Engineer: The target is the C2 domain of Copine-B from Dictyostelium discoideum: ETGVIEITAEEIRETGHNFLFKINGTKLDKKDLFTSDPYFKIYKTSSSGNVLVYQSVVIKNTLNPNYEPVMMKLEELNNGDMFRELVFEFWDHDSVGEHDFIGLFTTNADTVLKGITREFPLIN

The starting antibody Fv, with heavy (HC) and light (LC) chains each numbered sequentially, is: VH: QVQLVQSGAEVKKPGASVKVSCKAFGYTFFDSKIHWVRQAPGQGLEWVGWIDPAFLETNYAQKFQGRVTMTRDTSISTAYMELSRLRSDDTAVYYCARRDKFHKAAVIWGQGTMVTVSS VL: DIQMTQSPSSVSASVGDRVTIACRASESISNKLNWYQQRPGKAPQLLIYAADKLGSGVPSRFSGSGSGTDFTLTINSLQPEDFATYYCQQRNSPFGTFGGGTKLEIK

Co-folded model of the target and the binder:
């Protein structure tokens, strides 16, 4: 069964145009595992491919990570386009072998800020 | 589709250094570790080390500690392996390799780079 | 480092034969073992991962088995394209150690 990501966010205009977001995960596991070392990456889409715009820290030994809030300039996140598709990829860090893909979802800043949809099931 | 393209063959003298490049095509450069494996003529495969581009972490086989350095340049999706104080027994084909992002059943190999060390 | 011992170092066989190649690890590596095929002049290609799972596009005449320290690659009904060198590799430690290889030659 695939995990679920909760995102809350707000728009900060006083010091430029920023996106402040907080991400929490639930049941971020791979089949038959009871623990994980989850981290995530955010990509913005473009005509020449996806561009990495953020990589989180690894939180060790949890299926239910709570990441610290992140502040980003919207220009960096989405080139100022609130409807630009963003890809959130979740991974299980492995210092010995390969990192394991947990799942992903896509959204955009407008959807997250409106807050009608705050939970995103991971697709694998 | 992911492809790894390596730099061309090199001829070096003992004591010199060589730096082999491995360019990843596609946007998945950060998704897996890049492994380096060498093969001397007529010999088996020998693991040299890996670099994790996402975390800039490295691990080297003990026999190469102190002589190998693995780096990357994210702006051009390229990994590098530099081997110093070359000896004739470093003559080999050097391969880079990585796992497919989503499909554990696939491993992608570069075409190999021949490094010849001779006086 | 985990030592990988591969046997035999070479084997001669005919098209249609069944061939078995062994690989032993110096300590348990669970199921974290890959098998590779290398044809002359080519880069290696993945055959088997996680001890017994077929790589992408690999014919079903190849199979892997084993866990812990003892592993086997089996090729049922050899084809002409199967004459190559085969390597095992452990993936249980950061140091991706290979076995010494088994050269499969036409009899």
């Amino acid at each position: 069964e695939t995990g679920v990501i909760e995102i809350t966010a707000e728009e900060i205009r006083e010091t430029g145009h920023n996106f402040l977001f907080k991400i929490n995960g639930t049941k971020l596991d791979k089949k038959d595992l009871f623990t994980s070392d989850p981290y995530f990456k955010i990509y913005k889409t473009s005509s020449s491919g996806n561009v990495l715009v953020y990589q989180s820290v690894v939180i060790k030994n949890t299926l239910n990570p709570n990441y610290e809030p992140v502040m980003m300039k919207l220009e960096e996140l989405n080139n100022g386009d609130m409807f630009r598709e963003l890809v959130f990829e979740f991974w299980d860090h492995d210092s010995v072998g390969e990192h394991d893909f947990i799942g992903l979802f896509t959204t955009n800043a407008d959807t997250v800020l409106k807050g009608i949809t705050r939970e995103f099931p991971l697709i694998n | 589709q992911v492809q790894l393209v390596q730099s061309g063959a090199e001829v070096k003298k003992p004591g010199a250094s060589v730096k082999v490049s491995c360019k990843a095509f596609g946007y998945t450069f950060f998704d897996s570790k890049i492994h380096w494996v060498r093969q001397a003529p007529g010999q088996g495969l020998e693991w040299v080390g890996w670099i994790d581009p996402a975390f800039l972490e490295t691990n080297y086989a003990q026999k190469f500690q102190g002589r190998v350095t693995m780096t990357r340049d994210t702006s051009i999706s390229t990994a590098y392996m530099e081997l110093s104080r070359l000896r004739s027994d470093d003559t080999a084909v050097y391969y880079c390799a990585r796992r497919d992002k989503f499909h554990k059943a696939a491993v992608i190999w570069g075409q190999g780079t021949m490094v010849t060390v001779s006086s | 480092d985990i030592q990988m011992t591969q046997s035999p170092s070479s084997v001669s066989a005919s098209v249609g034969d069944r061939v078995t190649i062994a690989c032993r690890a110096s300590e348990s590596i669970s199921n974290k073992l890959n098998w590779y095929q290398q044809r002359p002049g080519k880069a290696p290609q993945l055959l088997i991962y996680a001890a017994d799972k077929l790589g992408s596009g690999v014919p079903s005449r190849f199979s892997g088995s084993g866990s812990g320290t003892d592993f086997t690659l089996t090729i049922n009904s050899l084809q002409p394209e199967d004459f190559a060198t085969y390597y095992c590799q452990q993936r249980n430690s950061p140091f991706g150690t290979f076995g010494g290889g088994t050269k499969l030659e036409i009899k």

Analyst: The structures and binding effects, however plausible, are computed predictions rather than measurements.

Engineer: What does HC F55L + HC E57D + LC S93K do?

Analyst: It is predicted to weaken binding, so the start remains the incumbent. HC F55 nestles among target Y39, V58, H93 and H99, while the other two positions contribute little contact. Leucine may fill that site poorly, but the mutant has no reliable pose and no swap is isolated.

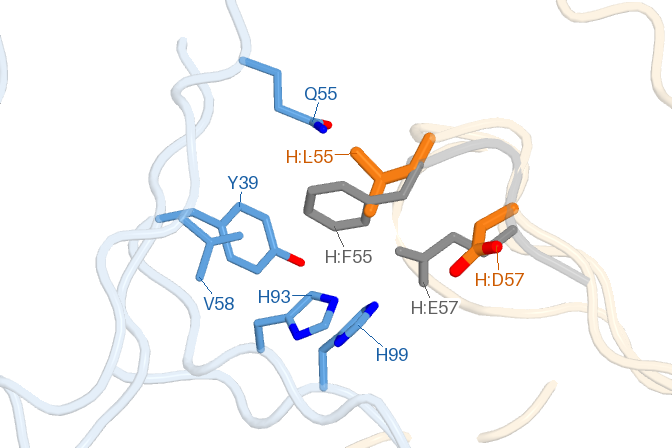
HC F55L + HC E57D overlaid near target Y39, V58, H93 and H99, with old side chains gray, new ones orange and target residues blue. Throughout, dashed lines are the polar contacts of just the one model drawn; a bond that most other predictions lack is treated as absent in the text.

Engineer: And LC S93D alone?

Analyst: Predicted binding diminishes. The serine only grazes target V96, and the mutant cannot be placed confidently, so the contacts offer no explanation.

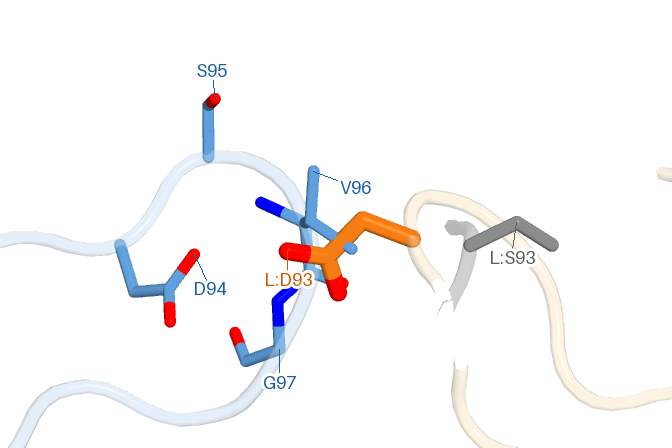
LC S93D overlaid beside target D94 through G97.

Engineer: How about HC K33V + HC A54E + HC F102Y?

Analyst: Together they are predicted to weaken binding. In the incumbent, HC K33 hydrogen-bonds to the backbone of target D94 and G97, the HC A54 backbone bonds to target Q55, and HC F102 meets target F101. Valine cannot make lysine's side-chain bonds, but with an uncertain pose that is only one possible cause.

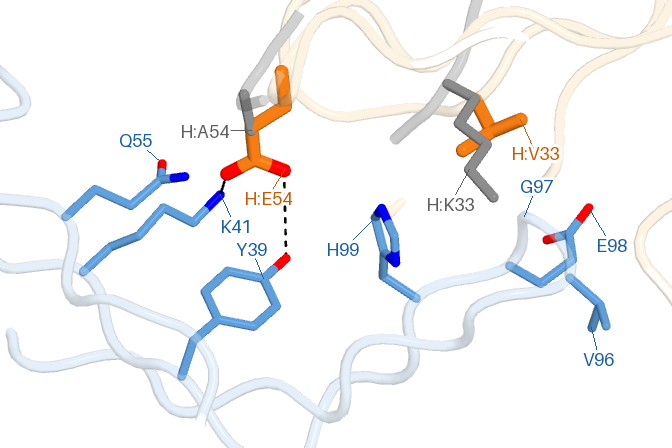
HC K33V + HC A54E near target K41, Q55, G97 and E98.

Engineer: What happens with LC G96R?

Analyst: This swap is predicted to boost binding and joins the incumbent. Glycine has no steady contact, whereas arginine hydrogen-bonds to the backbone of target V96. A long, positive side chain plausibly suits this acidic loop, although the links from HC H35 to target E98 and HC R99 to target D100 disappear.

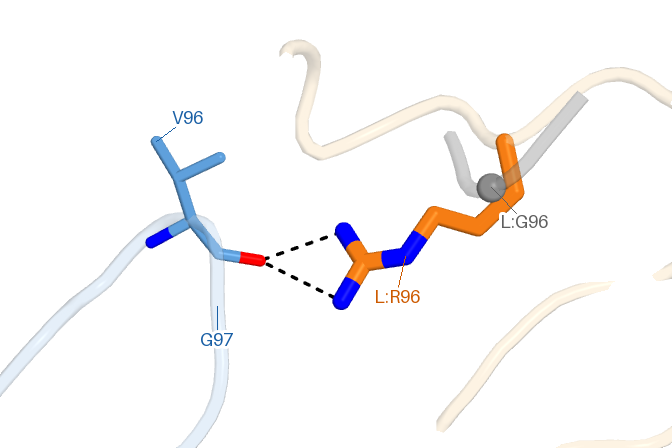
LC G96R beside target V96 and G97.

Engineer: On that background, HC F55R?

Analyst: Binding is predicted to weaken sharply, and no dependable pose emerges. Like leucine, arginine lacks an aromatic ring, which the patch of target Y39, V58, H93 and H99 appears to prefer.

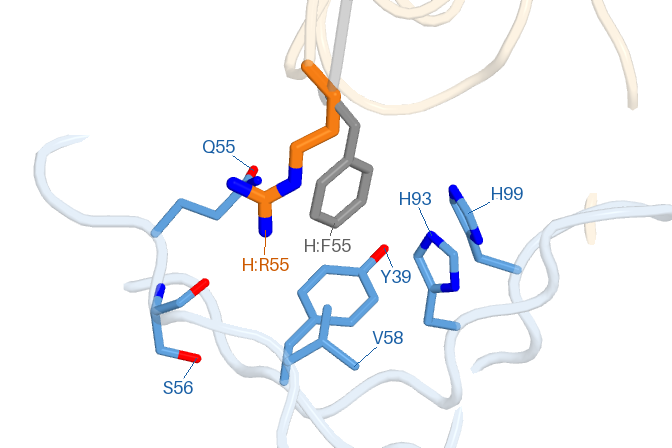
HC F55R overlaid near target Y39, V58, H93 and H99.

Engineer: What about HC T28A + HC W50S + LC R96S?

Analyst: The mutant is predicted to diminish binding. The smaller side chains lose, respectively, packing against target Y43, a faint touch on S95 and the bond to V96. HC H35 regains its bond to target E98, apparently too little compensation.

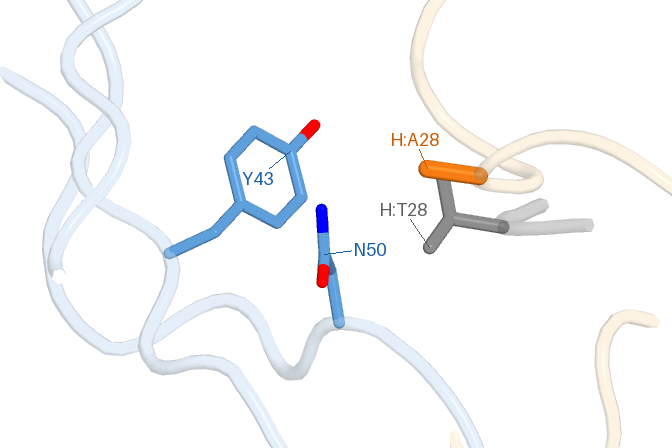
HC T28A near target Y43 and N50.

Engineer: And HC D52E + HC R99L + LC R96M?

Analyst: Predicted binding diminishes greatly. The original residues hold target H99, E98 and V96, respectively. Removing two positive charges beside that acidic loop could be costly, though the mutant's placement is unresolved and the blame cannot be divided.

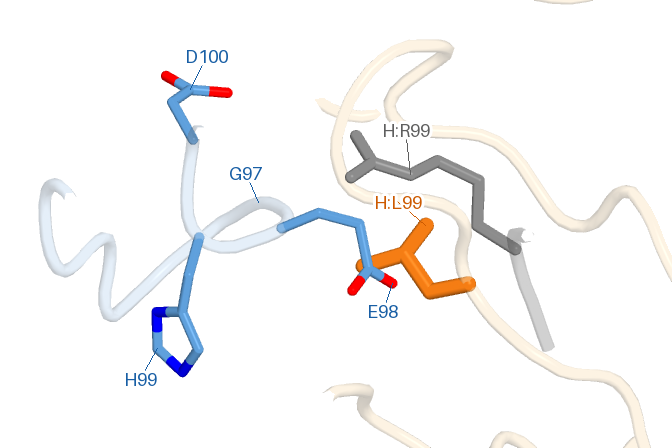
HC R99L overlaid beside target G97 through D100.

Engineer: What does HC R99K do?

Analyst: Predicted binding is about the same, so the incumbent keeps arginine. Lysine rests against target E98 too, suggesting that either long cation serves. Target E98 gains a hydrogen bond from HC H35 and loses one from the HC K33 backbone.

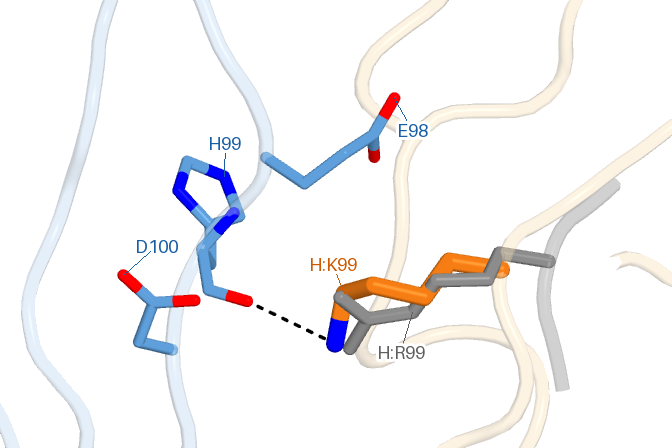
HC R99K beside target E98, H99 and D100.

Engineer: HC K104N?

Analyst: It is predicted to weaken binding. Lysine forms a salt bridge with target D100, which neutral asparagine cannot replace. That is a plausible cause, although the new pose is uncertain.

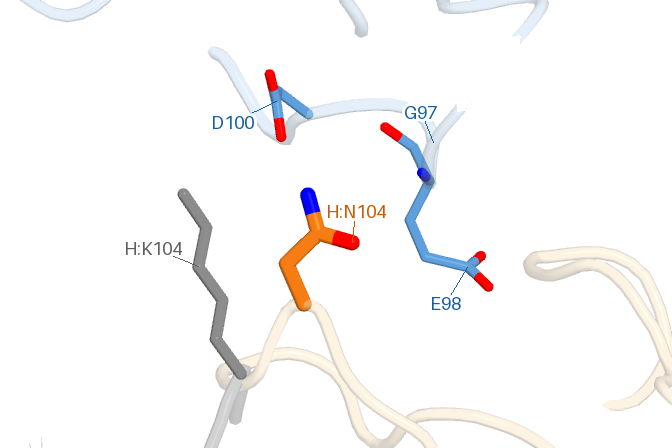
HC K104N overlaid near target G97, E98 and D100.

Engineer: How does HC A54D + HC K101Y + HC F102Y fare?

Analyst: Binding is predicted to diminish. HC D54 gains a salt bridge to target K41 and a hydrogen bond to target Y39. However, HC Y101 gives up the bridge to target E89 while lying against W91 and F101, HC Y102 loses steady contact, and HC F30 leaves target L52. The losses seem to outweigh the gains.

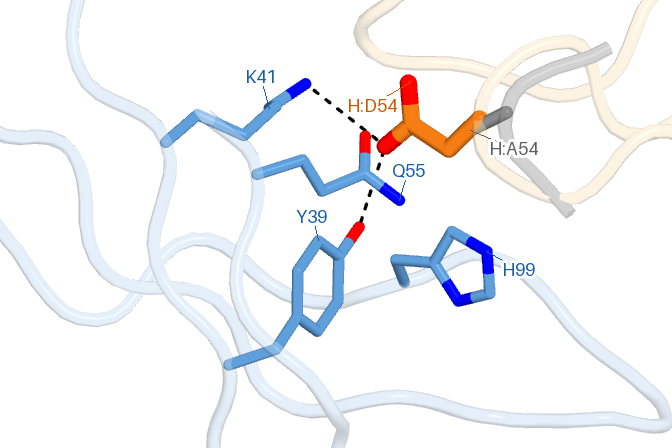
HC A54D among target Y39, K41, Q55 and H99.

Engineer: And LC R96K?

Analyst: Predicted binding holds roughly level, and arginine stays. The pose shifts, with lysine trading the bond to target V96 for a salt bridge to E98. Other contacts rearrange too, but length and positive charge appear sufficient here.

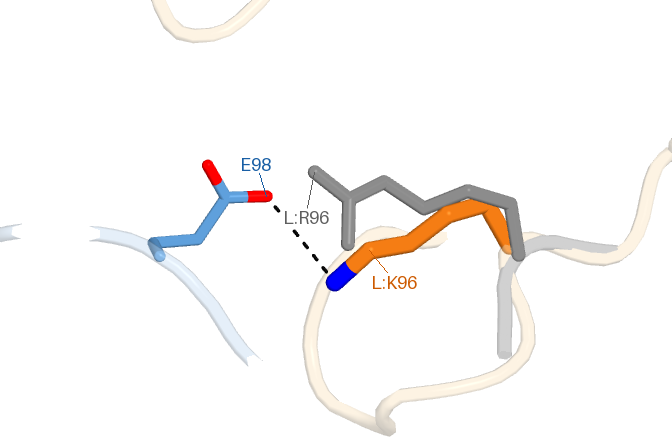
LC R96K beside target E98, with the old binder overlaid on the new pose.

Engineer: What about HC F30L?

Analyst: It is predicted to strengthen binding greatly, making this mutant the incumbent. Both side chains lie against target L52. HC T28 now joins in there, and HC E57 hydrogen-bonds to target H93, while some contacts go, including the bond from LC R96 to target V96. The smaller leucine may let the loops settle differently, but the contacts do not fully explain so large a gain.

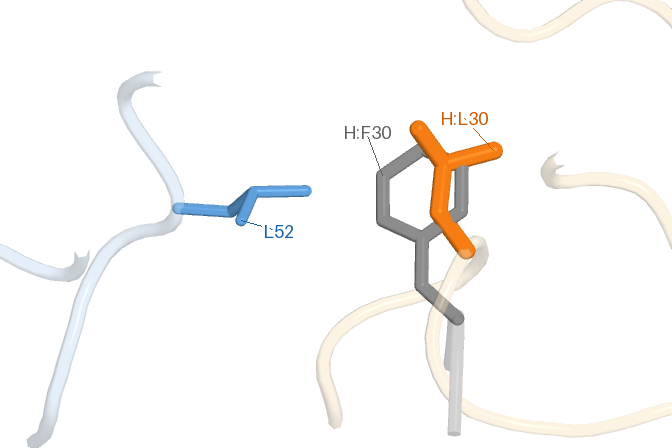
HC F30L beside target L52.

Engineer: From there, HC K33I?

Analyst: Predicted binding weakens. Isoleucine touches target G97 but loses lysine's hydrogen bond to its backbone, and HC L30 parts from target L52. New contacts elsewhere, including a bridge from HC K104 to target D100, apparently fail to compensate.

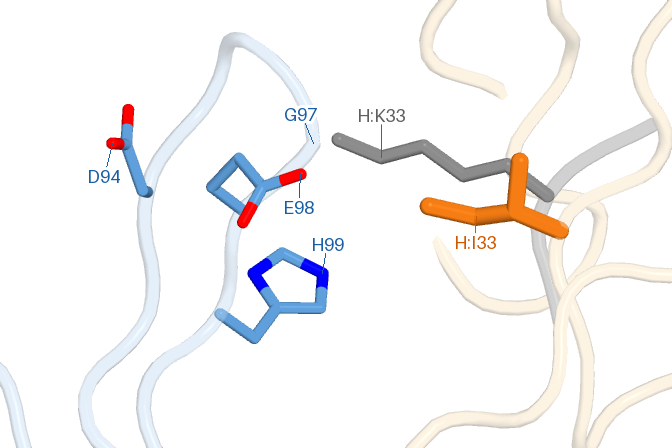
HC K33I near target D94, G97, E98 and H99.

Engineer: What does LC R96A do?

Analyst: This is predicted to diminish binding sharply. In the current incumbent, the arginine forms a salt bridge with target E98, whereas alanine makes no lasting contact. That fits the earlier tolerance for lysine: the position seems to need reach and charge.

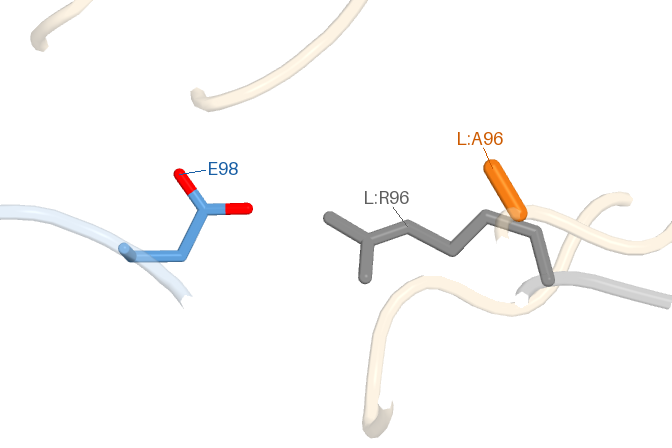
LC R96A beside target E98.

Engineer: HC F102R?

Analyst: Binding is predicted to weaken greatly, with no trustworthy pose. The phenylalanine now sits against target E89, W91 and F101. Although E89 is acidic, its aromatic neighbours probably favor a nonpolar ring over another charge.

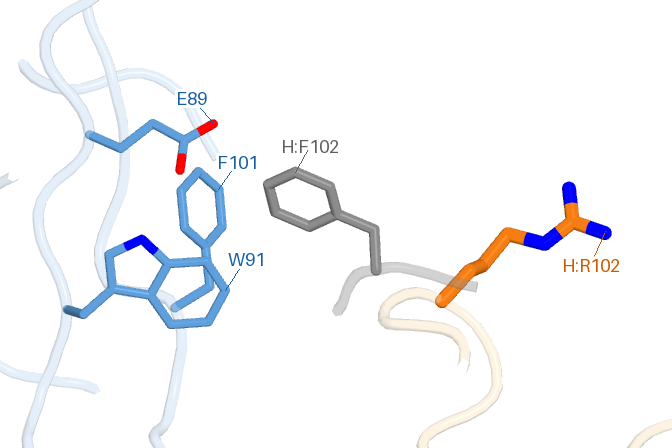
HC F102R near target E89, W91 and F101.

Engineer: And HC D31R?

Analyst: Predicted binding diminishes steeply. Aspartate makes a salt bridge with target K41 and a hydrogen bond to target Y43. Arginine would presumably repel that lysine, though the mutant's pose is unclear.

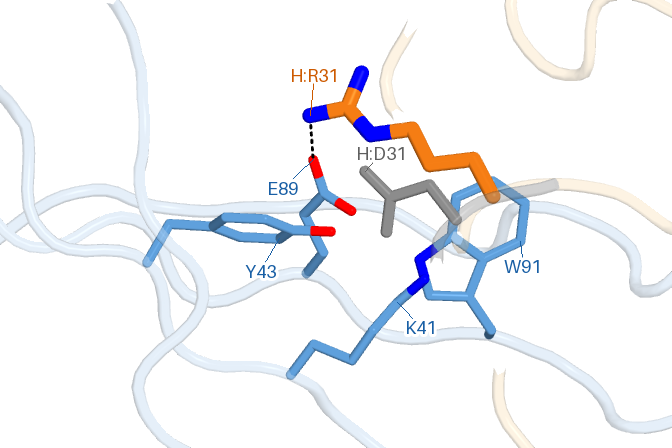
HC D31R near target K41, Y43, E89 and W91.

Engineer: What about HC T58I + HC A106D + LC S93D?

Analyst: The combination is predicted to boost binding and becomes the incumbent. Neither HC position has steady target contact before or after, while LC D93 gains packing against target V96 and G97. Yet LC S93D alone is predicted to weaken the starting design's binding, so the changed background or the companion swaps may matter, and no single swap earns the credit.

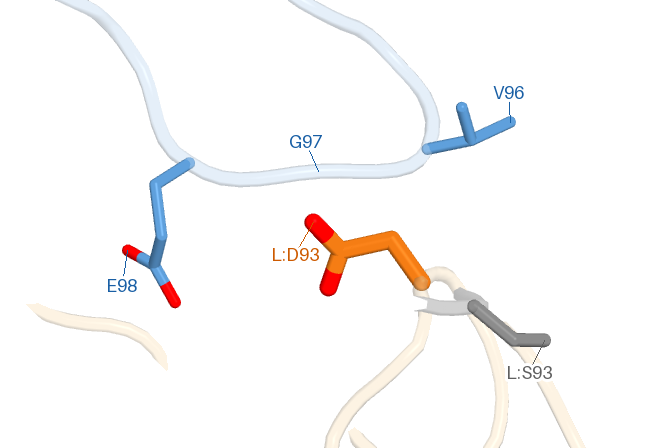
LC S93D beside target V96, G97 and E98.

Engineer: Which design ranks highest overall?

Analyst: The one carrying HC F30L + HC T58I + HC A106D + LC S93D + LC G96R. It has a confidently modelled interface and is predicted to bind far more strongly than the start: VH: QVQLVQSGAEVKKPGASVKVSCKAFGYTFLDSKIHWVRQAPGQGLEWVGWIDPAFLEINYAQKFQGRVTMTRDTSISTAYMELSRLRSDDTAVYYCARRDKFHKADVIWGQGTMVTVSS VL: DIQMTQSPSSVSASVGDRVTIACRASESISNKLNWYQQRPGKAPQLLIYAADKLGSGVPSRFSGSGSGTDFTLTINSLQPEDFATYYCQQRNDPFRTFGGGTKLEIK

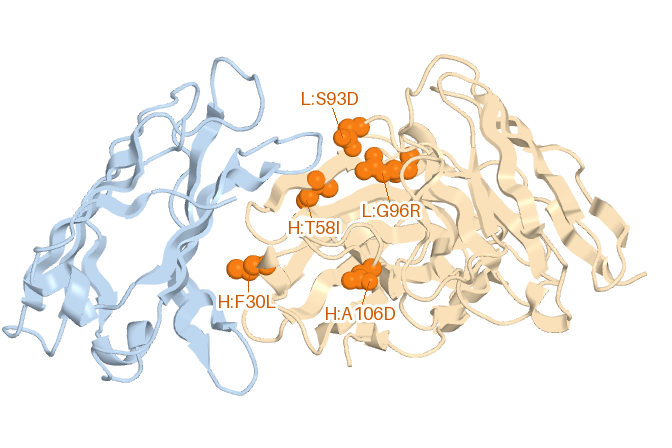
The final complex, with the target pale blue, the binder pale orange and side chains that differ from the start as orange spheres.

Engineer: What does this target want from a binder?

Analyst: The predictions favor long, positive side chains around its acidic loop. HC R99, LC R91 and LC R96 all pair with target E98, and lysine is tolerated at HC 99 or LC 96. They also favor lysine at HC 33, bonding to the target G97 backbone, and at HC 104, although its bridge to target D100 comes and goes.

Phenylalanine suits two patches: HC F55 against target Y39, V58, H93 and H99, and HC F102 against target W91 and F101. On the strands, the favored arrangement pairs HC D31 with target K41 and HC K101 with target E89, with leucine at HC 30 against target L52.

The predictions disfavor replacing either ring with arginine, reversing the charge at HC 31, or putting a small, neutral residue at LC 96. Positive charge appears useful where it reaches an acidic partner or a backbone oxygen without sacrificing aromatic packing.